Scientist: The target is a bacterial polymerase beta nucleotidyltransferase domain-containing protein, with this sequence: MKKHINPQEKIEQITTYLKQFHPQKIILFGSRAKGYATKHSDIDIAIDLPLDFRSQRKLKEEIEKLSGLLSVDILFMHEIDDRMQQQILKEGKILYEKE

The starting minibinder is: QEPPYLYKYAEKDGKYAYLFEKGDKVIALISDLPPEEVEKELVKNPDKENVYAFDPKETFEEIKKVLEKKGIKFKFKPADKLHKKFKKLYKKLQ

The predicted pose of the binder on its target:
């Protein structure tokens, strides 16, 4: 077997890819941010980046290629309600923040 | 061949709304069919289908405002997991 599941490596690759779009924030949330994830758990990422539908599709398709065997869920902060935004900001781990 | 790309979906009072890409448009489909049954409807190509069509270069906020002015108020959620499920099912039926 030539490849192992390395969630941290995938999170870093995804973060590097997303930074090229100059988002305000990239936040890891869900089980991996709360410390109870397994190696097979989803990677849940919230991004503060307004995009049209076509651009969102292209971005998600590229993330799917990077993630390999891991499932990645992308939420756009401006599209979710205030309560969910506040929960993600409170419980999430900031992967990138624009200065 | 793949199923139409599903962006978002919602449920309210036994009605469902689906935002998906078909052709070069984002279609808002209002349906009685739940997610486990809707894939057939998404792949159909009836002559006068779909309640509303939008440009894929629009944002969700823009589309939501238009739908709300028409009295269509759903709490949409991401359909990423549902779309992946449809892709697997669609391949299996090919």
């Amino acid at each position: 077997m030539k490849k192992h599941i390395n969630p941290q490596e995938k999170i870093e690759q995804i973060t590097t890819y997303l930074k090229q779009f100059h988002p305000q924030k990239i936040i890891l949330f869900g089980s991996r941010a709360k410390g109870y994830a397994t190696k097979h758990s989803d990677i849940d990422i919230a991004i503060d980046l307004p995009l049209d539908f076509r651009s969102q599709r292209k971005l998600k398709e590229e993330i799917e290629k990077l993630s390999g065997l891991l499932s990645v869920d992308i939420l756009f902060m401006h599209e979710i309600d205030d309560r969910m935004q506040q929960q993600i900001l409170k419980e999430g781990k900031i992967l990138y923040e624009k200065e | 061949q793949e199923p139409p790309y599903l962006y978002k979906y919602a449920e309210k009072d036994g009605k469902y709304a689906y935002l998906f890409e078909k052709g070069d448009k984002v279609i808002a489909l209002i349906s009685d069919l739940p997610p486990e049954e809707v894939e057939k409807e998404l792949v159909k190509n009836p002559d006068k289908e779909n309640v509303y069509a939008f440009d894929p270069k629009e944002t969700f906020e823009e589309i939501k405002k238009v739908l709300e002015k028409k009295g269509i108020k759903f709490k949409f959620k991401p359909a990423d997991k549902l779309h992946k499920k449809f892709k697997k099912l669609y391949k299996k039926l090919q």

All structures and binding outcomes here come from computation rather than measurement.

What happens in the first step, with p.Pro56Gly, p.Glu58Gly, p.Thr59Ser and p.Glu61Lys in the binder?

Colleague: It scores below the starting design, which remains the parent, and has no reliable pose. In the parent, loop residue Pro56 makes backbone hydrogen bonds with target Phe53 and Arg54, and Glu58 does so with Phe53. Glycines may loosen that loop, though the changes to Thr59 and helical Glu61 could also matter.

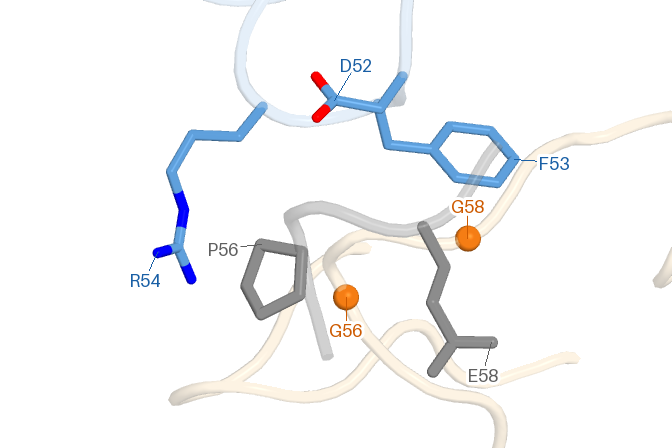
p.Pro56Gly and p.Glu58Gly by target Asp52, Phe53 and Arg54, with old side chains gray, new ones orange and target residues blue. Here and below, any dashes link polar atoms that lie close in one sampled model; the description keeps to bonds found in a majority of the models.

Scientist: What about p.Tyr7Leu, in the first strand, with p.Thr59Val?

Colleague: The pair scores far below the parent, with no dependable placement. Tyr7 lies against target Phe53 and Arg57 and hydrogen-bonds to the Phe53 backbone. Leucine lacks both ring and hydroxyl, a plausible cost. Thr59 only grazes the target, but its edit isn't separated out.

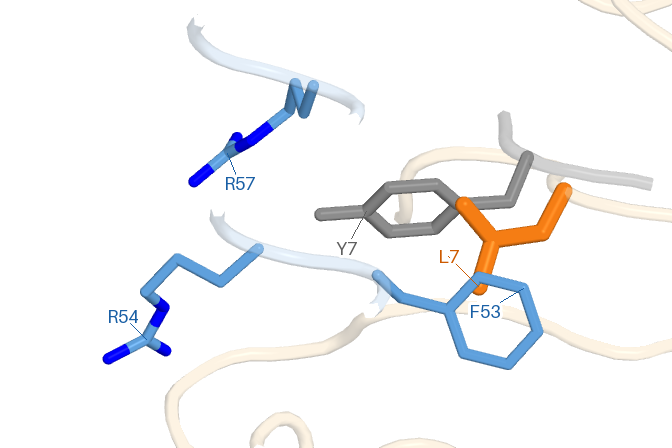
p.Tyr7Leu beside target Phe53, Arg54 and Arg57.

Scientist: Next come p.Pro56Gly, p.Phe74Pro, p.Lys81Pro and p.Lys92Ile.

Colleague: That lands far below the parent, and the pose is uncertain. Besides losing Pro56, the binder gives up Lys81, which pairs with target Asp42 and Asp73, and proline there could disrupt its third helix. Binder Phe74 and Lys92 have no lasting target contacts.

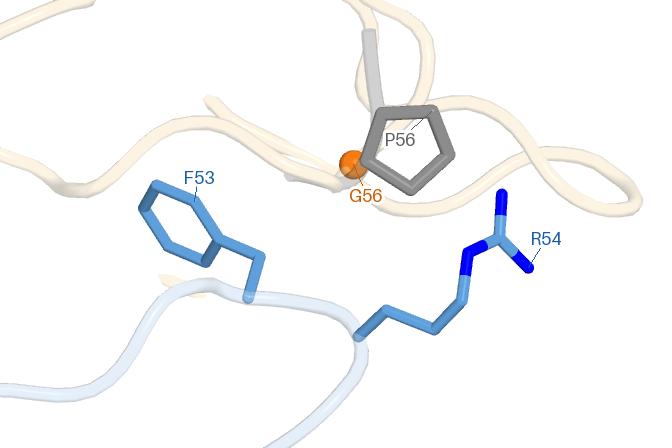
p.Pro56Gly next to target Phe53 and Arg54.

Scientist: How do p.Glu21Asp, p.Glu61His, p.Lys81Glu and p.Lys87Glu fare?

Colleague: Far below the parent, without a trustworthy pose. Glu21, in the second strand, forms salt bridges with target Arg54 and Arg57, which shorter aspartate may struggle to reach. Reversing the charges of Lys81 and Lys87 probably brings repulsion from their target partners, Asp42, Asp73 and Glu64.

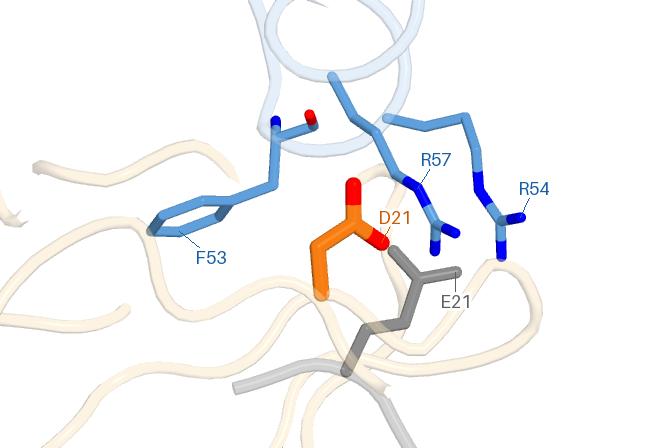
p.Glu21Asp, overlaid on the parent's pose, with target Phe53, Arg54 and Arg57.

Scientist: And p.Glu58Gln with p.Glu61Ile?

Colleague: This scores above the parent and takes its place. Gln58 keeps the backbone bond to target Phe53. Ile61 only brushes target His78, where the glutamate rested, and binder Lys84 gains a salt bridge with target Asp73. Shedding negative charge near target Asp52 and Glu79 may help, but neither edit can be credited alone.

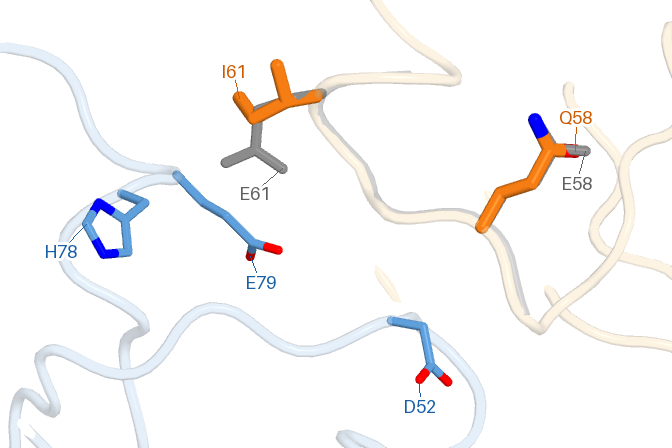
p.Glu58Gln and p.Glu61Ile with target Asp52, His78 and Glu79.

Scientist: What follows from p.Pro56His and p.Phe60Trp?

Colleague: The score falls far below the parent's. His56 still touches target Arg54, but the backbone bonds from binder positions 56 and 58 vanish, as does the bridge from Lys87 to target Glu64. Trp60, in the second helix, keeps phenylalanine's contacts with target Phe53 and Glu79. Either losing proline's rigidity or adding bulk might displace the loop.

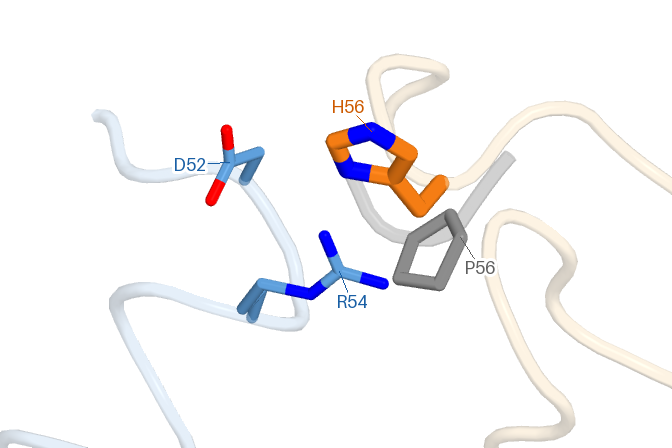
p.Pro56His near target Asp52 and Arg54.

Scientist: Then p.Tyr5Phe and p.Asp80Asn?

Colleague: They score above the parent, and both are carried forward. Phe5, in the first strand, keeps the contact with target Arg57 and adds Lys60. Asp80, in the third helix, had a salt bridge with target Lys60 but sat near the like-charged Asp73. Neutral Asn80 hydrogen-bonds to Lys60 and the target's Ile74 backbone, so it plausibly removes repulsion while staying attached. Either edit may contribute.

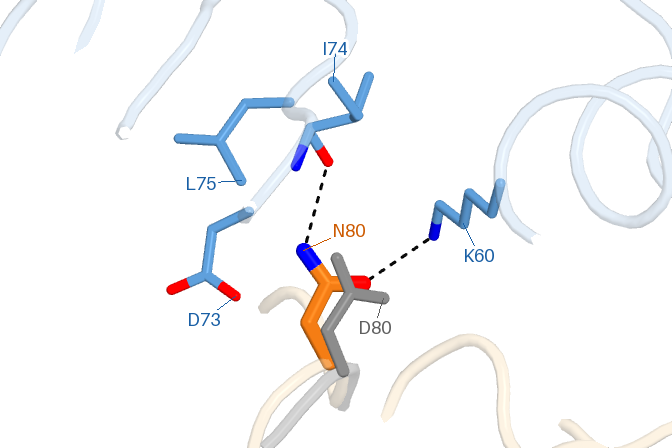
p.Asp80Asn among target Lys60, Asp73, Ile74 and Leu75.

Scientist: Suppose the step is p.Phe5Ile plus p.Phe60Asn.

Colleague: Then it scores far below the parent, with no convincing pose. The binder loses the ring lying along target Arg57 and Lys60 and the ring against target Phe53 and Glu79. Branched isoleucine and small, polar asparagine probably cannot replace those broad surfaces.

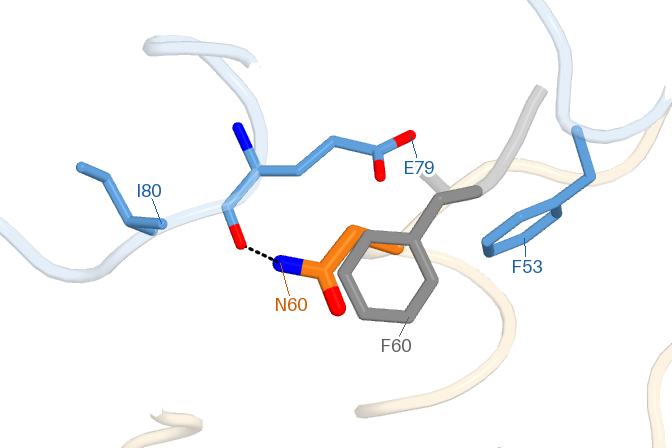
p.Phe60Asn with target Phe53, Glu79 and Ile80.

Scientist: What do p.Lys81Tyr and p.Lys84Tyr do in the third helix?

Colleague: They put the design far below the parent. Lys84 had hydrogen bonds to target Ser71 and the Val72 backbone, plus its bridge to Asp73, while Lys81 was only glancing off target Asp42 and Asp73. Neither tyrosine holds a contact, suggesting that this acidic patch prefers flexible, positive side chains.

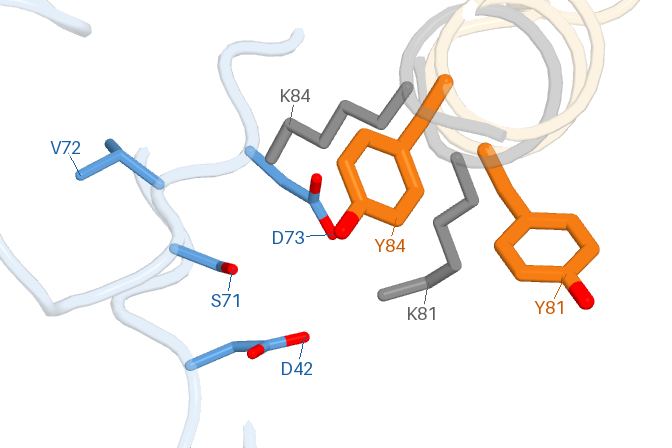
p.Lys84Tyr and p.Lys81Tyr by target Asp42, Ser71, Val72 and Asp73.

Scientist: How about p.Leu19Lys with p.Lys84Arg?

Colleague: Also far below the parent, and the binder cannot be placed reliably. Leu19, in the second strand, contacts target Phe53, so lysine puts a charge into a hydrophobic spot. Arginine preserves the charge at binder position 84, but its broader tip may not fit lysine's hydrogen bonds. The blame can't be divided.

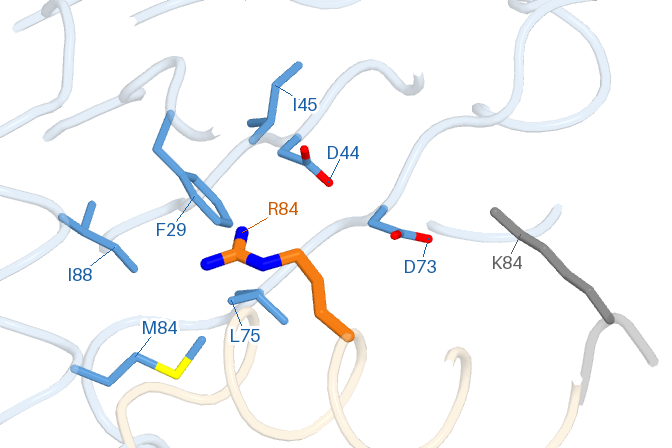
p.Lys84Arg, overlaid on the parent's pose, with target Phe29, Asp44, Ile45, Asp73, Leu75, Met84 and Ile88.

Scientist: Where do p.Glu2Gln and p.Tyr7Met land?

Colleague: Below the parent. Gln2, near the binder's N-terminus, loses glutamate's salt bridge with target Arg57. Met7 touches target Phe53, Gln56, Arg57 and Lys60 but cannot make tyrosine's bond to the Phe53 backbone. Among other shifts, binder Phe60 leaves Phe53, and Asn80 trades the target's Ile74 backbone for Asp73. Wider contact at position 7 apparently doesn't offset the losses.

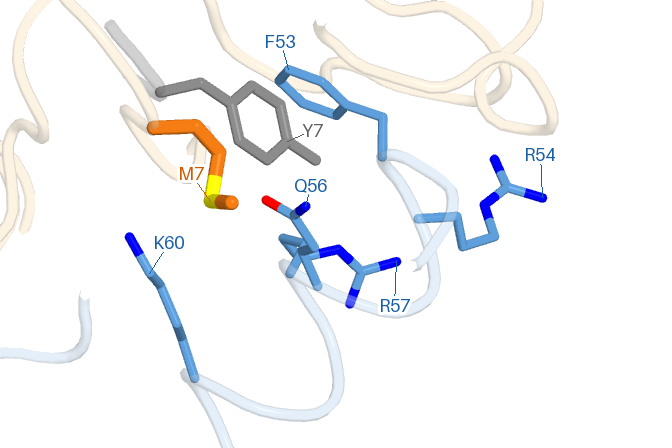
p.Tyr7Met amid target Phe53, Arg54, Gln56, Arg57 and Lys60.

Scientist: And p.Glu21Gln together with p.Asn80Gly?

Colleague: That variant scores far below the parent. Gln21 loses the bridges to target Arg54 and Arg57 despite its similar size, which points to charge mattering. Gly80 has no side chain to bond with target Lys60 or Ile74, and binder Lys84 lets go of target Val72 and Asp73. A new bridge from binder Lys75 to target Asp81 doesn't make up for this.

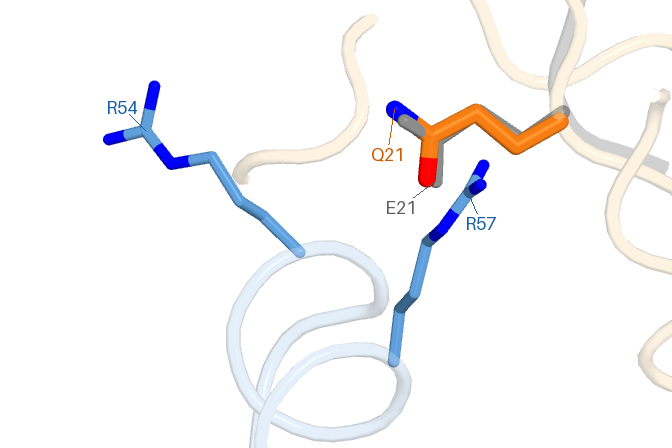
p.Glu21Gln facing target Arg54 and Arg57.

Scientist: What of p.Tyr7Val, p.Glu21Arg, p.Asn80Gly and p.Lys81Arg?

Colleague: Their score is far below the parent's, with no settled pose. Valine and glycine remove the side chains that bond to the target backbone at Phe53 and Ile74. Arg21 puts positive charge where target Arg54 and Arg57 would probably repel it. Those changes obscure any effect of the milder p.Lys81Arg.

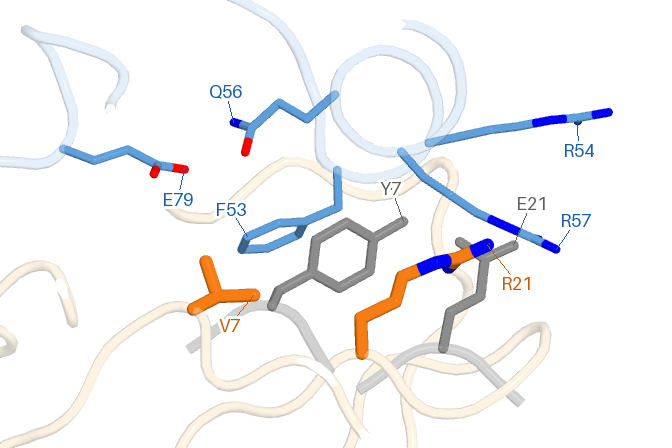
p.Tyr7Val and p.Glu21Arg with target Phe53, Arg54, Gln56, Arg57 and Glu79.

Scientist: Now the loop edits p.Gln58Tyr and p.Thr59Val.

Colleague: They score far below the parent and leave the pose in doubt. Gln58 binds target Phe53 through its backbone, which tyrosine could also do, so that contact doesn't explain the drop. Thr59 rests against target Asp52, and its hydroxyl may suit that polar neighbor. Valine there has appeared in both this step and an earlier losing one, but never alone.

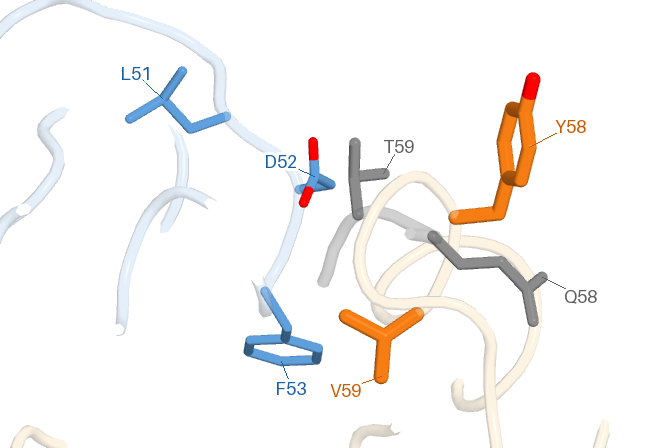
p.Thr59Val and p.Gln58Tyr, overlaid on the parent's pose, by target Leu51, Asp52 and Phe53.

Scientist: What comes of p.Phe5Leu and p.Phe60His?

Colleague: A score far below the parent's, and no credible pose. Leucine offers less flat surface to target Arg57 and Lys60. Histidine keeps a ring at binder position 60, but a smaller, more polar one that may suit target Phe53 poorly. Again, the two phenylalanines change together, so their shares are unknown.

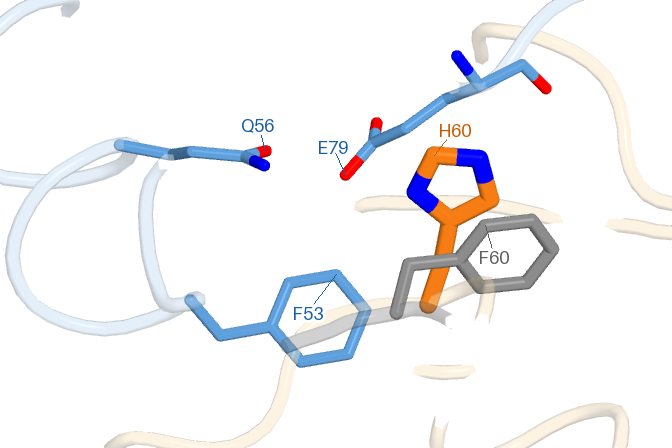
p.Phe60His, overlaid on the parent's pose, with target Phe53, Gln56 and Glu79.

Scientist: And p.Glu21Tyr with p.Asn80Leu?

Colleague: These come in far below the parent, with the placement unresolved. Tyrosine has no negative charge for target Arg54 and Arg57. Leucine resembles asparagine in size but cannot make its hydrogen bonds to target Lys60 and the Ile74 backbone. Both sites seem to need their particular polar chemistry.

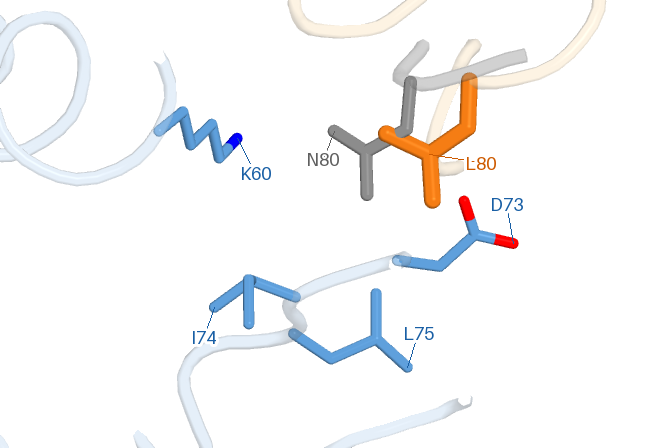
p.Asn80Leu beside target Lys60, Asp73, Ile74 and Leu75.

Scientist: How does the binder do with p.Lys8Asn, p.Gln58Leu, p.Ile63Val and p.Glu68Asp?

Colleague: It scores above the parent, so this set becomes the new parent. Asn8, in the first strand, swaps a salt bridge with target Glu79 for a hydrogen bond. Leu58 keeps the backbone bond to target Phe53, and Val63, in the second helix, still touches that residue. Asp68 stays off the interface. Binder Ile61 settles against target His78 and Asn80 bonds to target Asp73, while binder Glu2 and Lys84 lose their salt bridges. These mixed changes reveal no single cause.

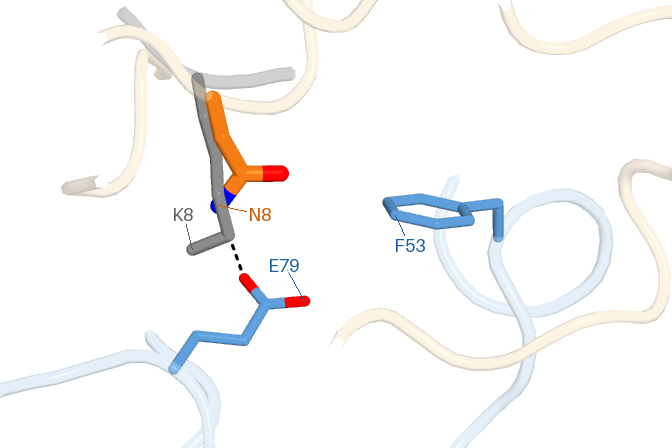
p.Lys8Asn near target Phe53 and Glu79.

Scientist: What about p.Leu19Ile and p.Lys57Asn?

Colleague: The design scores about level with the parent, which is retained. Ile19 meets target Phe53 more fully than leucine does in this parent. Binder loop residue Asn57 only skims target Asp52 and Arg54, much as lysine skimmed Asp52. A similar hydrophobic side chain and a peripheral polar swap appear to be tolerated.

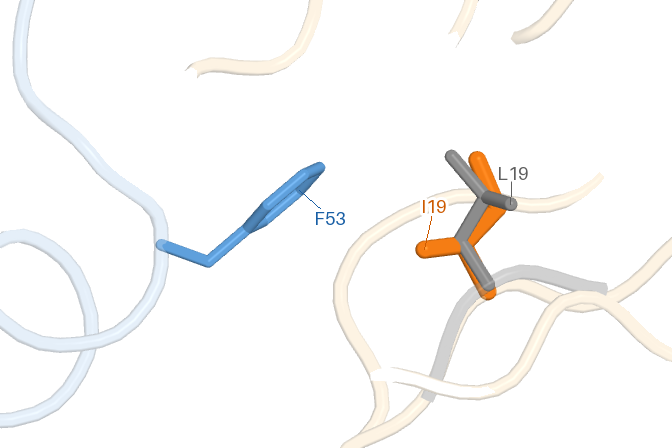
p.Leu19Ile next to target Phe53.

Scientist: And p.Leu19Tyr, p.Lys57Pro, p.Lys75Asp and p.Lys81Phe?

Colleague: That combination scores far below the parent and yields no firm pose. All these positions touch the target only lightly, so lost contacts explain little. Tyrosine might crowd target Phe53, proline might bend the binder's loop near target Asp52, and Asp75 might repel target Asp81. Phenylalanine also removes a positive charge near target Asp73.

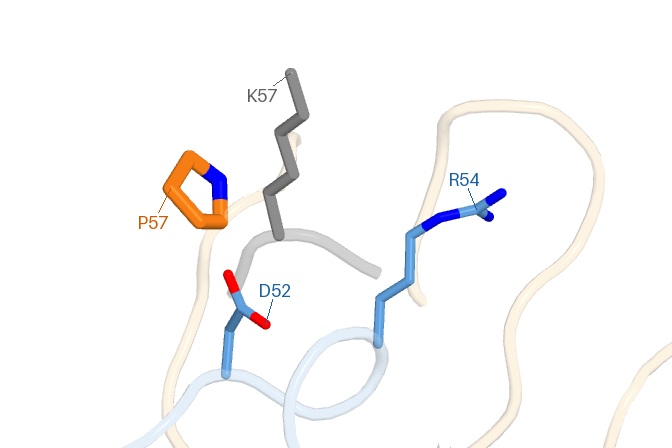
p.Lys57Pro by target Asp52 and Arg54.

Scientist: Which design is best overall?

Colleague: The one carrying p.Tyr5Phe, p.Lys8Asn, p.Glu58Leu, p.Glu61Ile, p.Ile63Val, p.Glu68Asp and p.Asp80Asn. It scores far above the start and has a confidently predicted interface. Its sequence is: QEPPFLYNYAEKDGKYAYLFEKGDKVIALISDLPPEEVEKELVKNPDKENVYAFDPKLTFIEVKKVLDKKGIKFKFKPANKLHKKFKKLYKKLQ

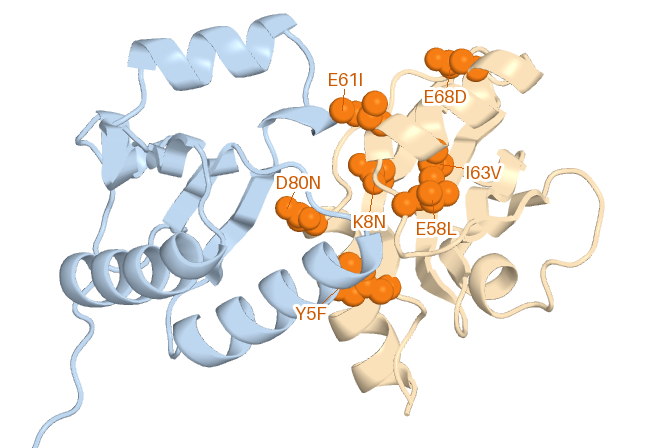
The final complex, with the target pale blue, the binder pale orange and side chains that differ from the start as orange spheres.

Scientist: So what does this target want from a binder?

Colleague: The predictions favor surrounding target Phe53 with aromatic and aliphatic side chains, here binder Tyr7, Val26, Phe60 and Val63, while bonding to its backbone through Tyr7, Pro56 and position 58. Glutamine and leucine both serve at 58. Target Arg54 and Arg57 favor acidic partners, binder Asp24 and Glu21, with the ring of Phe5 along target Arg57 and Lys60.

Between target Lys60 and Asp73, the predictions favor a neutral hydrogen-bonding group, binder Asn80. Nearby, binder Lys84 reaches target Ser71 and Lys87 pairs with target Glu64. At the target's His78 and Glu79, binder Ile61 supplies hydrophobic contact and Asn8 a hydrogen bond.

They disfavor replacing the binder's Tyr7, Pro56 or Phe60, losing the ring at 5, altering Glu21, putting glycine or leucine at 80, and making its third-helix lysines aromatic or acidic. Because edits always came in groups, these preferences are inferences from recurring patterns.